Mutating an antibody Fv against a clostridial sulfurtransferase

A loop arginine, with a positive tip and a long stem that aromatic rings can lie against, marks this site on pyridinium-3,5-biscarboxylic acid mononucleotide sulfurtransferase from Clostridia. Every structure and effect here comes from a computed model of the interface, not from measurement.

Target, possibly a single domain: MVEKAEQFLMDLGFRQLRVRHHDEIARIEVAPEDRAKFFDLELMDKVGKEFKSIGFKYVTLDIIGYRTGSMNEVLSEKEKTI

Starting Fv: VH: QVQLVQSGAEVKKPGASVKVSCKASGYTFTSGQMNWMRQAPGQGLEWMGWIVLLLGKPTYADKFQGRVTFTLDTSISTAYMELSRLRSDDTAVYYCARPGWTSSYEYNSYWGQGTLVTVSS VL: DVVMTQSPLSLPVTLGQPASISCRSSQSVLTFDGVNFLHWYLQKPGQSPQLLIYLASNRASGVPDRFSGSGSGTDFTLKISRVEAEDVGVYYCMQDLHTPPTFGQGTKLEIK

Predicted structure:
Amino acid sequence: MVEKAEQFLMDLGFRQLRVRHHDEIARIEVAPEDRAKFFDLELMDKVGKEFKSIGFKYVTLDIIGYRTGSMNEVLSEKEKTI
Amino acid sequence: QVQLVQSGAEVKKPGASVKVSCKASGYTFTSGQMNWMRQAPGQGLEWMGWIVLLLGKPTYADKFQGRVTFTLDTSISTAYMELSRLRSDDTAVYYCARPGWTSSYEYNSYWGQGTLVTVSS
Amino acid sequence: DVVMTQSPLSLPVTLGQPASISCRSSQSVLTFDGVNFLHWYLQKPGQSPQLLIYLASNRASGVPDRFSGSGSGTDFTLKISRVEAEDVGVYYCMQDLHTPPTFGQGTKLEIK
């Protein structure tokens, strides 16, 4: 699922990217300078359609974008709440 | 098998325009990007830009911004590159190329045969 | 723009001997997930470039196993274990992580 979704985004011209899998949710991370590309309704619709056909039920964009340790940020936050 | 077939060589005068075609076969035309490169005589390869096939959206290298236009005719699986206000240093072989992600998990690169454009007075 | 610097620019080699070509990028071409967007092409005389190695170390389909790629980040190497006559041409490294994609200057391999 994730690999196919990332390949589709590369076909659209993205390079620094990651798709995170959260149960039925796809969380798209793209380079911060590439986030503005998602303000194109045609692109949004095509990404949504393709990701749903891959098997995601919900398709979301990470507003902060692609960064080192984005998964580690989540783990660090949970550790602090203990 | 994926093929990219380009239009034939052209001789142009300075100030004219040239339009090079690149016809694709053997794959779904609407996936990935069509890139345009050129190679001046005795020189290396230079990227001119690309067009995202699914969206028809071009990106131009800064050096060519304002002089180059990429277009598509999806009904005949063909990409076009038009370069205007030609000058002698635009003499080069022009290539279309489709990089990389063609089948699941495999990176390939398919190039047209090249189109020689000669700009001379 | 990311500058790709190849060394050597001219590489005369005796048939059957190894050859090695270096490529250095002015910026890292490594993603945060450990993928190097660095590729090697061969342009044989009178032909279009053809892909040899993609993502630093993977051989393209139909490329003989005497070709290998290595390196990460900013420093990359293409090796030919035993040079054959059909290997003559100009070798280019290319990065496509950063826009614009950029090529090295080329390395001309010749049989001496």
């Amino acid at each position: 699922m994730v690999e196919k979704a990332e390949q589709f985004l590369m076909d659209l011209g993205f390079r620094q990217l990651r798709v995170r899998h959260h149960d039925e949710i796809a969380r798209i991370e793209v380079a911060p300078e590439d986030r503005a590309k998602f303000f194109d309704l045609e692109l949004m619709d095509k990404v949504g359609k393709e990701f749903k056909s891959i098997g995601f039920k919900y398709v979301t964009l990470d507003i902060i974008g692609y960064r080192t340790g984005s998964m580690n940020e989540v783990l660090s936050e949970k550790e602090k709440t203990i | 098998q994926v093929q990219l077939v380009q239009s034939g060589a052209e001789v142009k005068k300075p100030g004219a325009s040239v339009k090079v075609s690149c016809k694709a076969s053997g794959y779904t035309f609407t996936s990935g990007q069509m890139n345009w490169m050129r190679q001046a005589p005795g020189q290396g390869l230079e990227w001119m830009g690309w067009i995202v096939l699914l969206l028809g959206k071009p990106t131009y290298a800064d050096k060519f911004q304002g002089r180059v236009t990429f277009t598509l005719d999806t009904s005949i699986s063909t990409a076009y590159m038009e370069l205007s206000r030609l000058r002698s240093d635009d003499t080069a072989v022009y290539y279309c190329a489709r990089p990389g992600w063609t089948s699941s998990y495999e990176y390939n690169s398919y190039w047209g045969q090249g189109t020689l454009v000669t700009v001379s007075s | 723009d990311v500058v790709m610097t190849q060394s050597p620019l001219s590489l005369p080699v005796t048939l059957g001997q190894p050859a090695s070509i270096s490529c250095r990028s002015s910026q890292s071409v490594l993603t945060f997930d450990g993928v190097n967007f660095l590729h090697w092409y061969l342009q044989k005389p009178g032909q279009s470039p053809q892909l040899l190695i993609y993502l630093a170390s993977n051989r393209a389909s139909g490329v003989p196993d005497r070709f290998s790629g290595s390196g990460s980040g900013t420093d990359f190497t293409l090796k030919i274990s035993r040079v054959e006559a059909e290997d003559v041409g100009v070798y280019y490294c290319m990065q496509d992580l950063h826009t614009p994609p950029t090529f090295g200057q080329g390395t001309k391999l010749e049989i001496k």

Binder residues are labelled VH or VL and numbered sequentially along each chain. Each round mutates the parent, the best design so far.

1. VH V52 rests on target L12, while VL F32 lies against target Y66, R67 and T68. Is VH V52T + VL F32M likely to make the binder stickier? No, likely less sticky. No reliable pose emerges. Either a polar group beside leucine or the missing ring could be responsible.

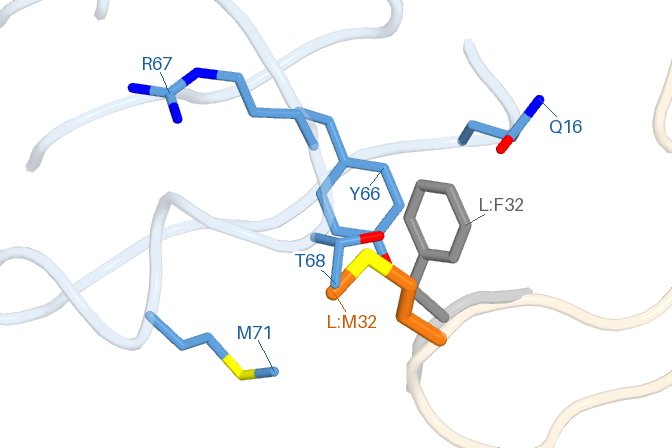
VL F32M near target Y66, R67 and T68, with the old side chain gray, the new one orange and target residues blue. These views use one predicted model apiece and draw its polar contacts as dashes; only those that persist from model to model count as bonds in the text.

2. VH Q33 hydrogen-bonds to target R15 and the backbone of target M10 and D11. Should VH Q33S be considered a downgrade? Yes, a predicted downgrade. The binder's placement becomes uncertain, perhaps because serine is too short to reach these residues.

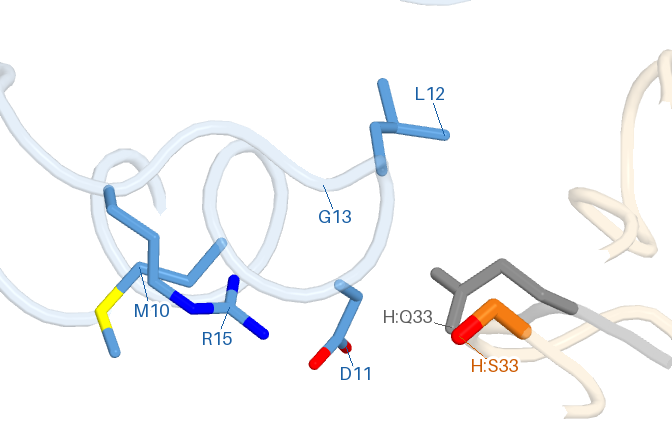
VH Q33S near target M10, D11 and R15.

3. VH Q33 holds those same bonds, and VL T31 grazes target Y66. What verdict would you give VH Q33Y + VL T31F? Unfavourable; predicted binding goes down. The new contacts cannot be read with confidence, though either added ring might crowd the interface.

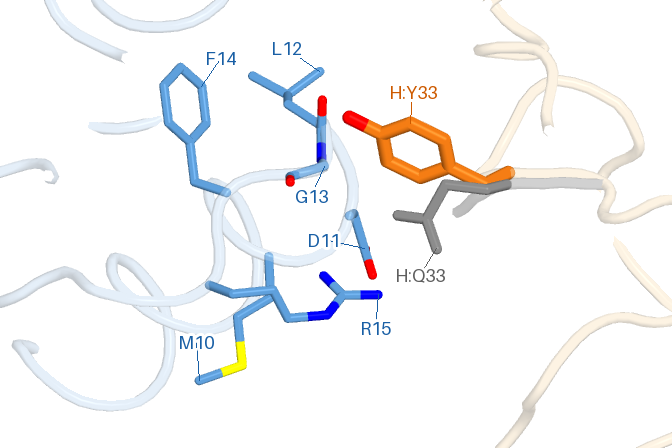
VH Q33Y, laid onto the parent's pose, near target M10, D11 and R15.

4. VL D96 brushes target R15, and VL L97 leans on target Q16. Is VL D96F+L97G likely to make the binder stickier? No, likely less sticky. The model settles on no dependable arrangement. Losing either the acid near arginine or the leucine's packing is a plausible cause.

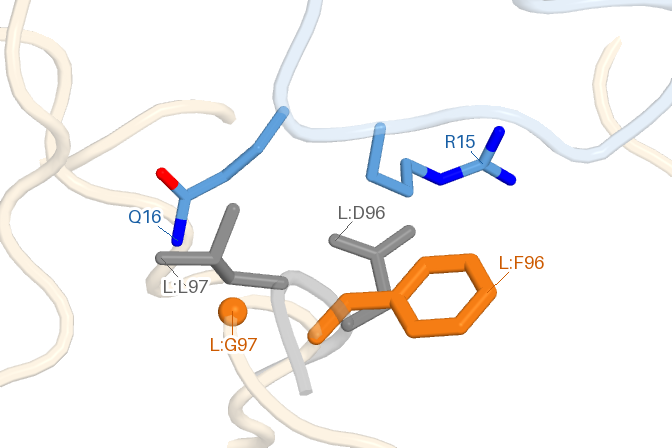
VL D96F+L97G, laid onto the parent's pose, near target R15 and Q16.

5. VH W101 covers target Q7 and M10, while VH Y105 has no lasting contact. Is VH W101F+Y105G a downgrade? No, essentially a lateral move in the prediction, so the parent stays. Phenylalanine keeps target Q7 but loses M10. Elsewhere, VL F32 takes over target Q16 from VL L97, so gains and losses may cancel.

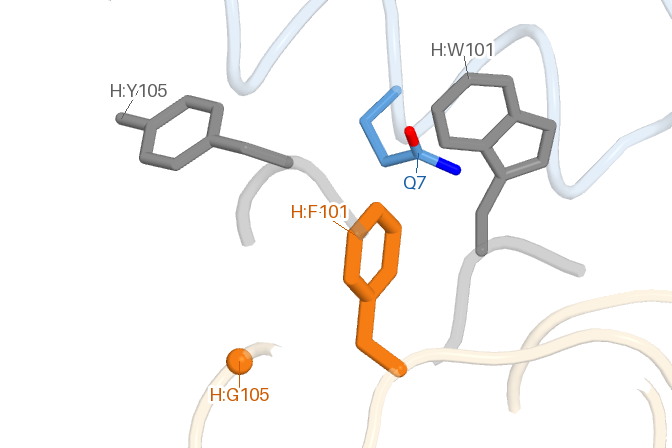
VH W101F+Y105G near target Q7, with the parent laid onto the new pose.

6. VL D33, in CDR-L1, forms a salt bridge with target R18 and hydrogen-bonds to target Y66. What verdict would you give VL D33N? Favourable; predicted binding goes up, and this becomes the parent. Asparagine hydrogen-bonds to target R18 and keeps the backbone bond to Y66, while VL F32 gains target Q16. A neutral amide may suit this spot because the acidic target E6 is also close.

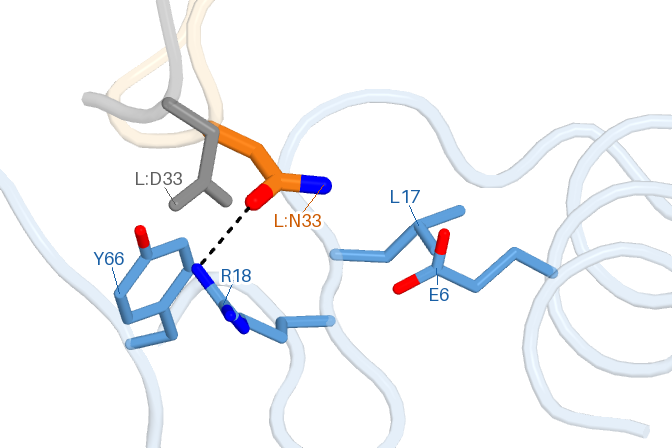
VL D33N near target E6, R18 and Y66.

7. VL T31 now sits against target Q16. Is VL T31S likely to make the binder stickier? No, likely unchanged, and the parent stays. Serine only skims target Q16, and contacts come and go elsewhere, suggesting that threonine's methyl group adds little.

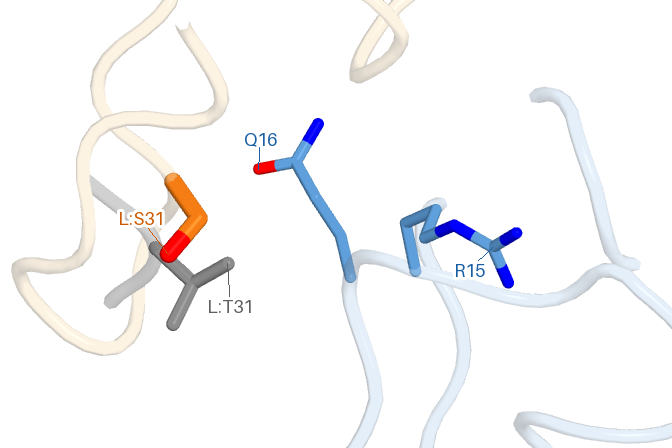
VL T31S near target R15 and Q16.

8. VL L30 grazes target Q16, and VL N33 bonds to target R18 and Y66. Should VL L30I+N33D be considered a downgrade? Yes, a modelled downgrade. The pose shifts, isoleucine finds no steady partner, and aspartate restores the salt bridge to target R18, while VL D96 loses its backbone bond to target R15. This fits round 6's preference for the amide, although isoleucine may contribute.

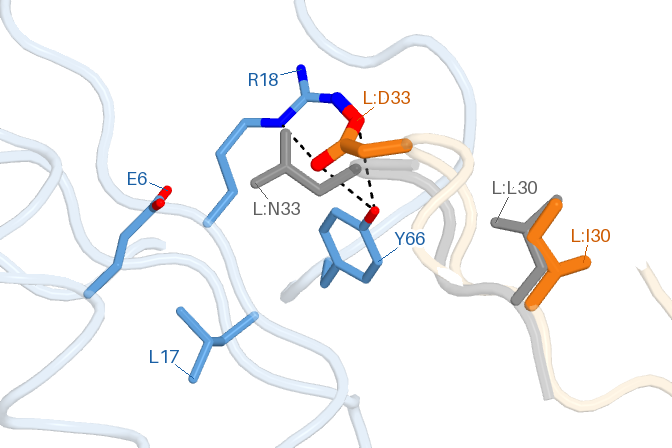
VL L30I+N33D with target E6, R18 and Y66.

9. VH L54 nestles among target F8, L12 and K46, and VL D96 now forms a salt bridge with target R15. What verdict would you give VH L54S + VL D96Q? Unfavourable; expected binding goes down. No trustworthy pose results. A hydrophobic anchor and a charge pair go together, and either loss could explain it.

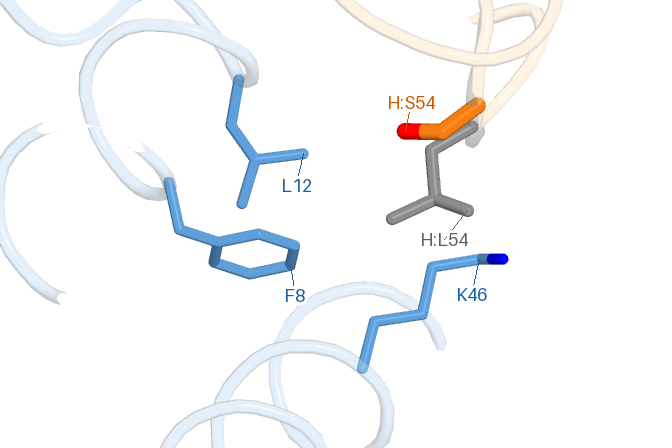
VH L54S near target F8, L12 and K46.

10. VL F37 lies against target M10 and R15, the arginine paired with VL D96. Is VL F37W+D96R likely to make the binder stickier? No, likely less sticky. Tryptophan keeps the same partners and the backbone bond survives, but the new arginine puts positive charge beside target R15. Repulsion is a likely reason, though neither mutation is tested alone.

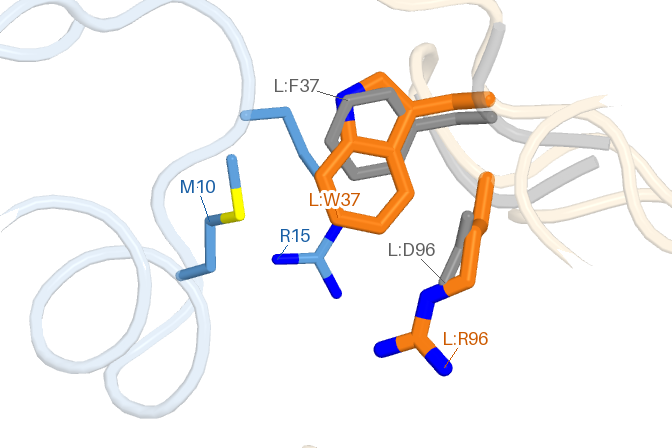
VL F37W+D96R near target M10 and R15.

11. VL T99, in CDR-L3, has no lasting contact with the target. Is VL T99I a downgrade? No, a predicted upgrade, and it is carried forward. Isoleucine finds no steady partner either, so the contacts do not explain the gain.

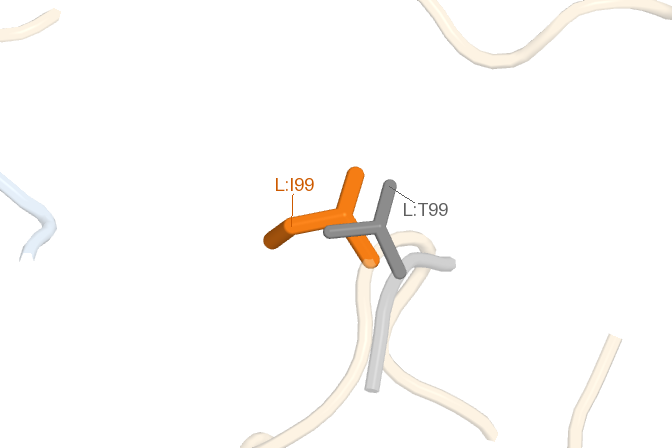
VL T99I, with no target residue close enough to draw.

12. Neither VH P99, in CDR-H3, nor VL V35, in CDR-L1, consistently touches the target. What verdict would you give VH P99F + VL V35K? Favourable; computed binding goes up, and both join the parent. Phenylalanine makes no steady contact, and lysine just reaches target E6. Elsewhere, VH W101 gains target D11 and VL N33 bonds to the backbone of target L17, while VL F32 releases target R67 and T68. The benefit may be indirect, through resettled loops.

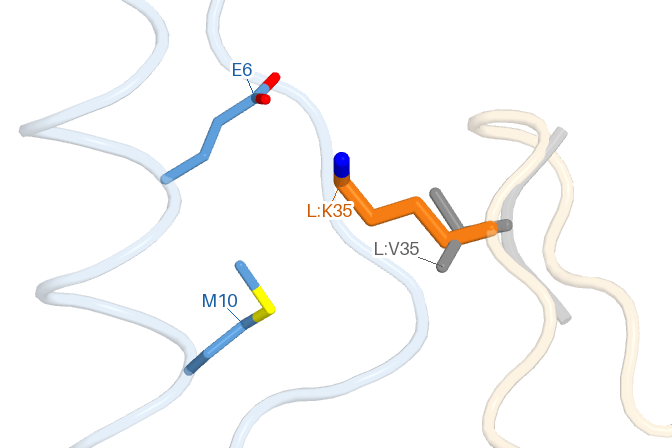
VL V35K near target E6 and M10.

13. VL F37 contacts target M10 and R15, while VL L97 contacts target R15 and Q16. Is VL F37Y+L97G likely to make the binder stickier? No, likely less sticky. Tyrosine keeps only target M10, and glycine offers just a backbone bond to target Q16. Thinner packing around target R15 may be the cost, even though VL I99 now touches it.

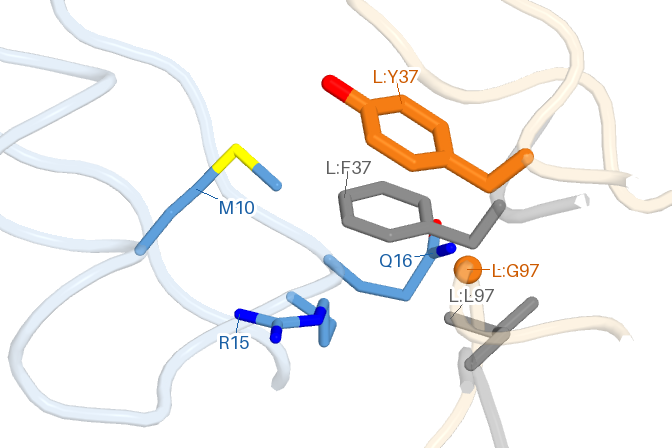
VL F37Y+L97G near target M10, R15 and Q16.

14. VH Q33 still hydrogen-bonds to target M10, D11 and R15, and VH Y105 still lacks a steady partner. Should VH Q33L+Y105G be considered a downgrade? No, a predicted upgrade, and both are kept. Leucine fits against target D11 and G13, glycine brushes target Q7, and VH S103 gains a backbone bond to target K4. Given rounds 2 and 3, medium size may matter more than polarity at VH 33, but glycine may also help by loosening CDR-H3.

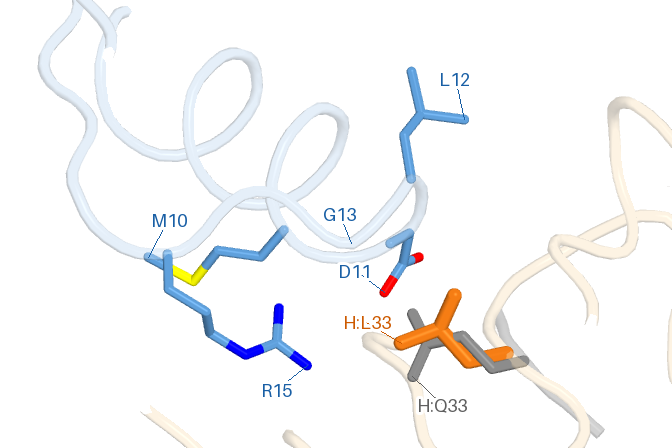
VH Q33L near target D11, G13 and R15.

15. VH K57, in CDR-H2, forms a salt bridge with target D40. What verdict would you give VH K57N? Neutral; predicted binding is flat, and the parent stays. Asparagine makes no lasting contact, so the bridge seems to add little, perhaps because water competes for both charges.

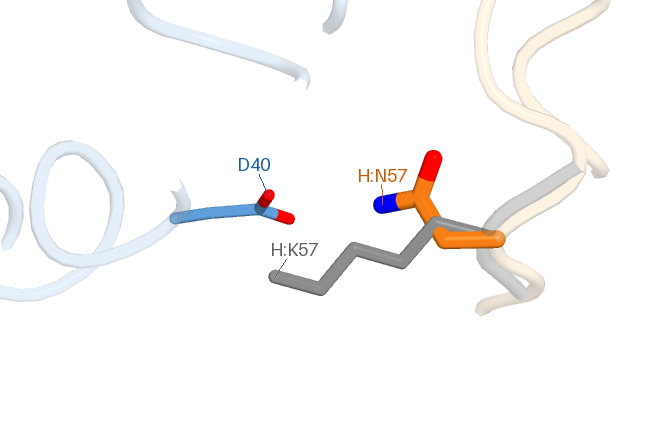
VH K57N near target D40.

16. VH V52 rests on target L12, and VH W101 spans target Q7, M10 and D11. Is VH V52Q+W101F likely to make the binder stickier? No, likely less sticky. Both keep their partners, and glutamine adds a bond to the backbone of target L12, but VH L54 and S103 lose their backbone bonds to target K46 and K4. As in round 1, polarity may sit poorly at VH 52, though the smaller ring could also matter.

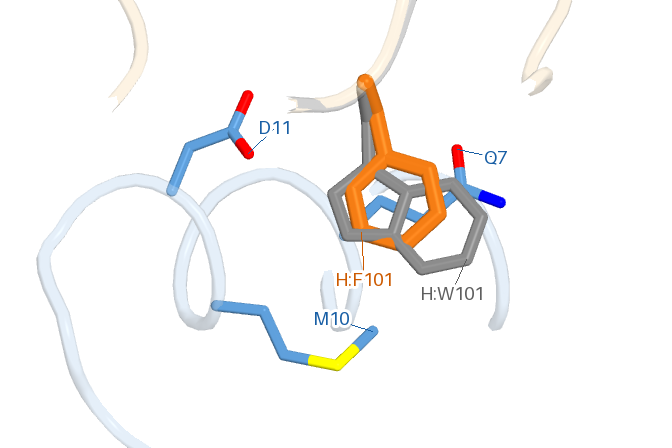
VH W101F near target Q7, M10 and D11.

The best design comes from round 14. It carries VH Q33L+P99F+Y105G and VL D33N+V35K+T99I, and is predicted to bind far better than the start.

Final Fv: VH: QVQLVQSGAEVKKPGASVKVSCKASGYTFTSGLMNWMRQAPGQGLEWMGWIVLLLGKPTYADKFQGRVTFTLDTSISTAYMELSRLRSDDTAVYYCARFGWTSSGEYNSYWGQGTLVTVSS VL: DVVMTQSPLSLPVTLGQPASISCRSSQSVLTFNGKNFLHWYLQKPGQSPQLLIYLASNRASGVPDRFSGSGSGTDFTLKISRVEAEDVGVYYCMQDLHIPPTFGQGTKLEIK

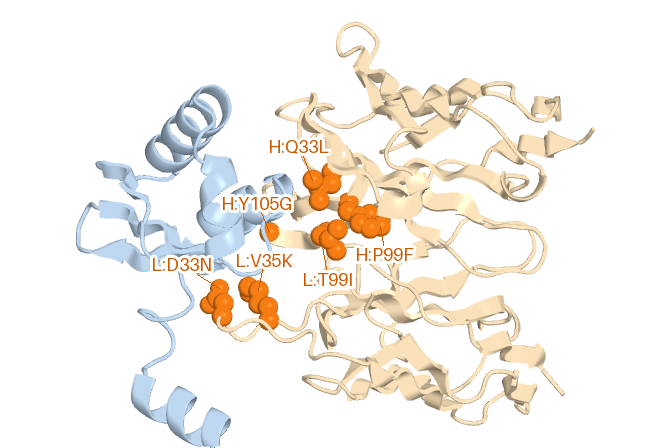
The final complex, with the target pale blue, the binder pale orange and side chains that differ from the start as orange spheres.

Around target R15 and Q16, the predictions favour an acid at VL 96, with nonpolar packing from VL F37 and L97. Beside target Y66 they favour the ring of VL F32 and a neutral amide at VL 33, which in the final model bonds to both target E6 and R18. Along the helices, they favour aliphatic side chains at VH 33, 52 and 54 and an aromatic one at VH 101. Most of these preferences rest on paired mutations, whereas VL T31 and VH K57 each tolerate a substitution tried alone.

The predictions count against positive charge at VL 96, an acid at VL 33, glycine at VL 97, polar residues at VH 52 or 54, and a very small or bulky residue at VH 33.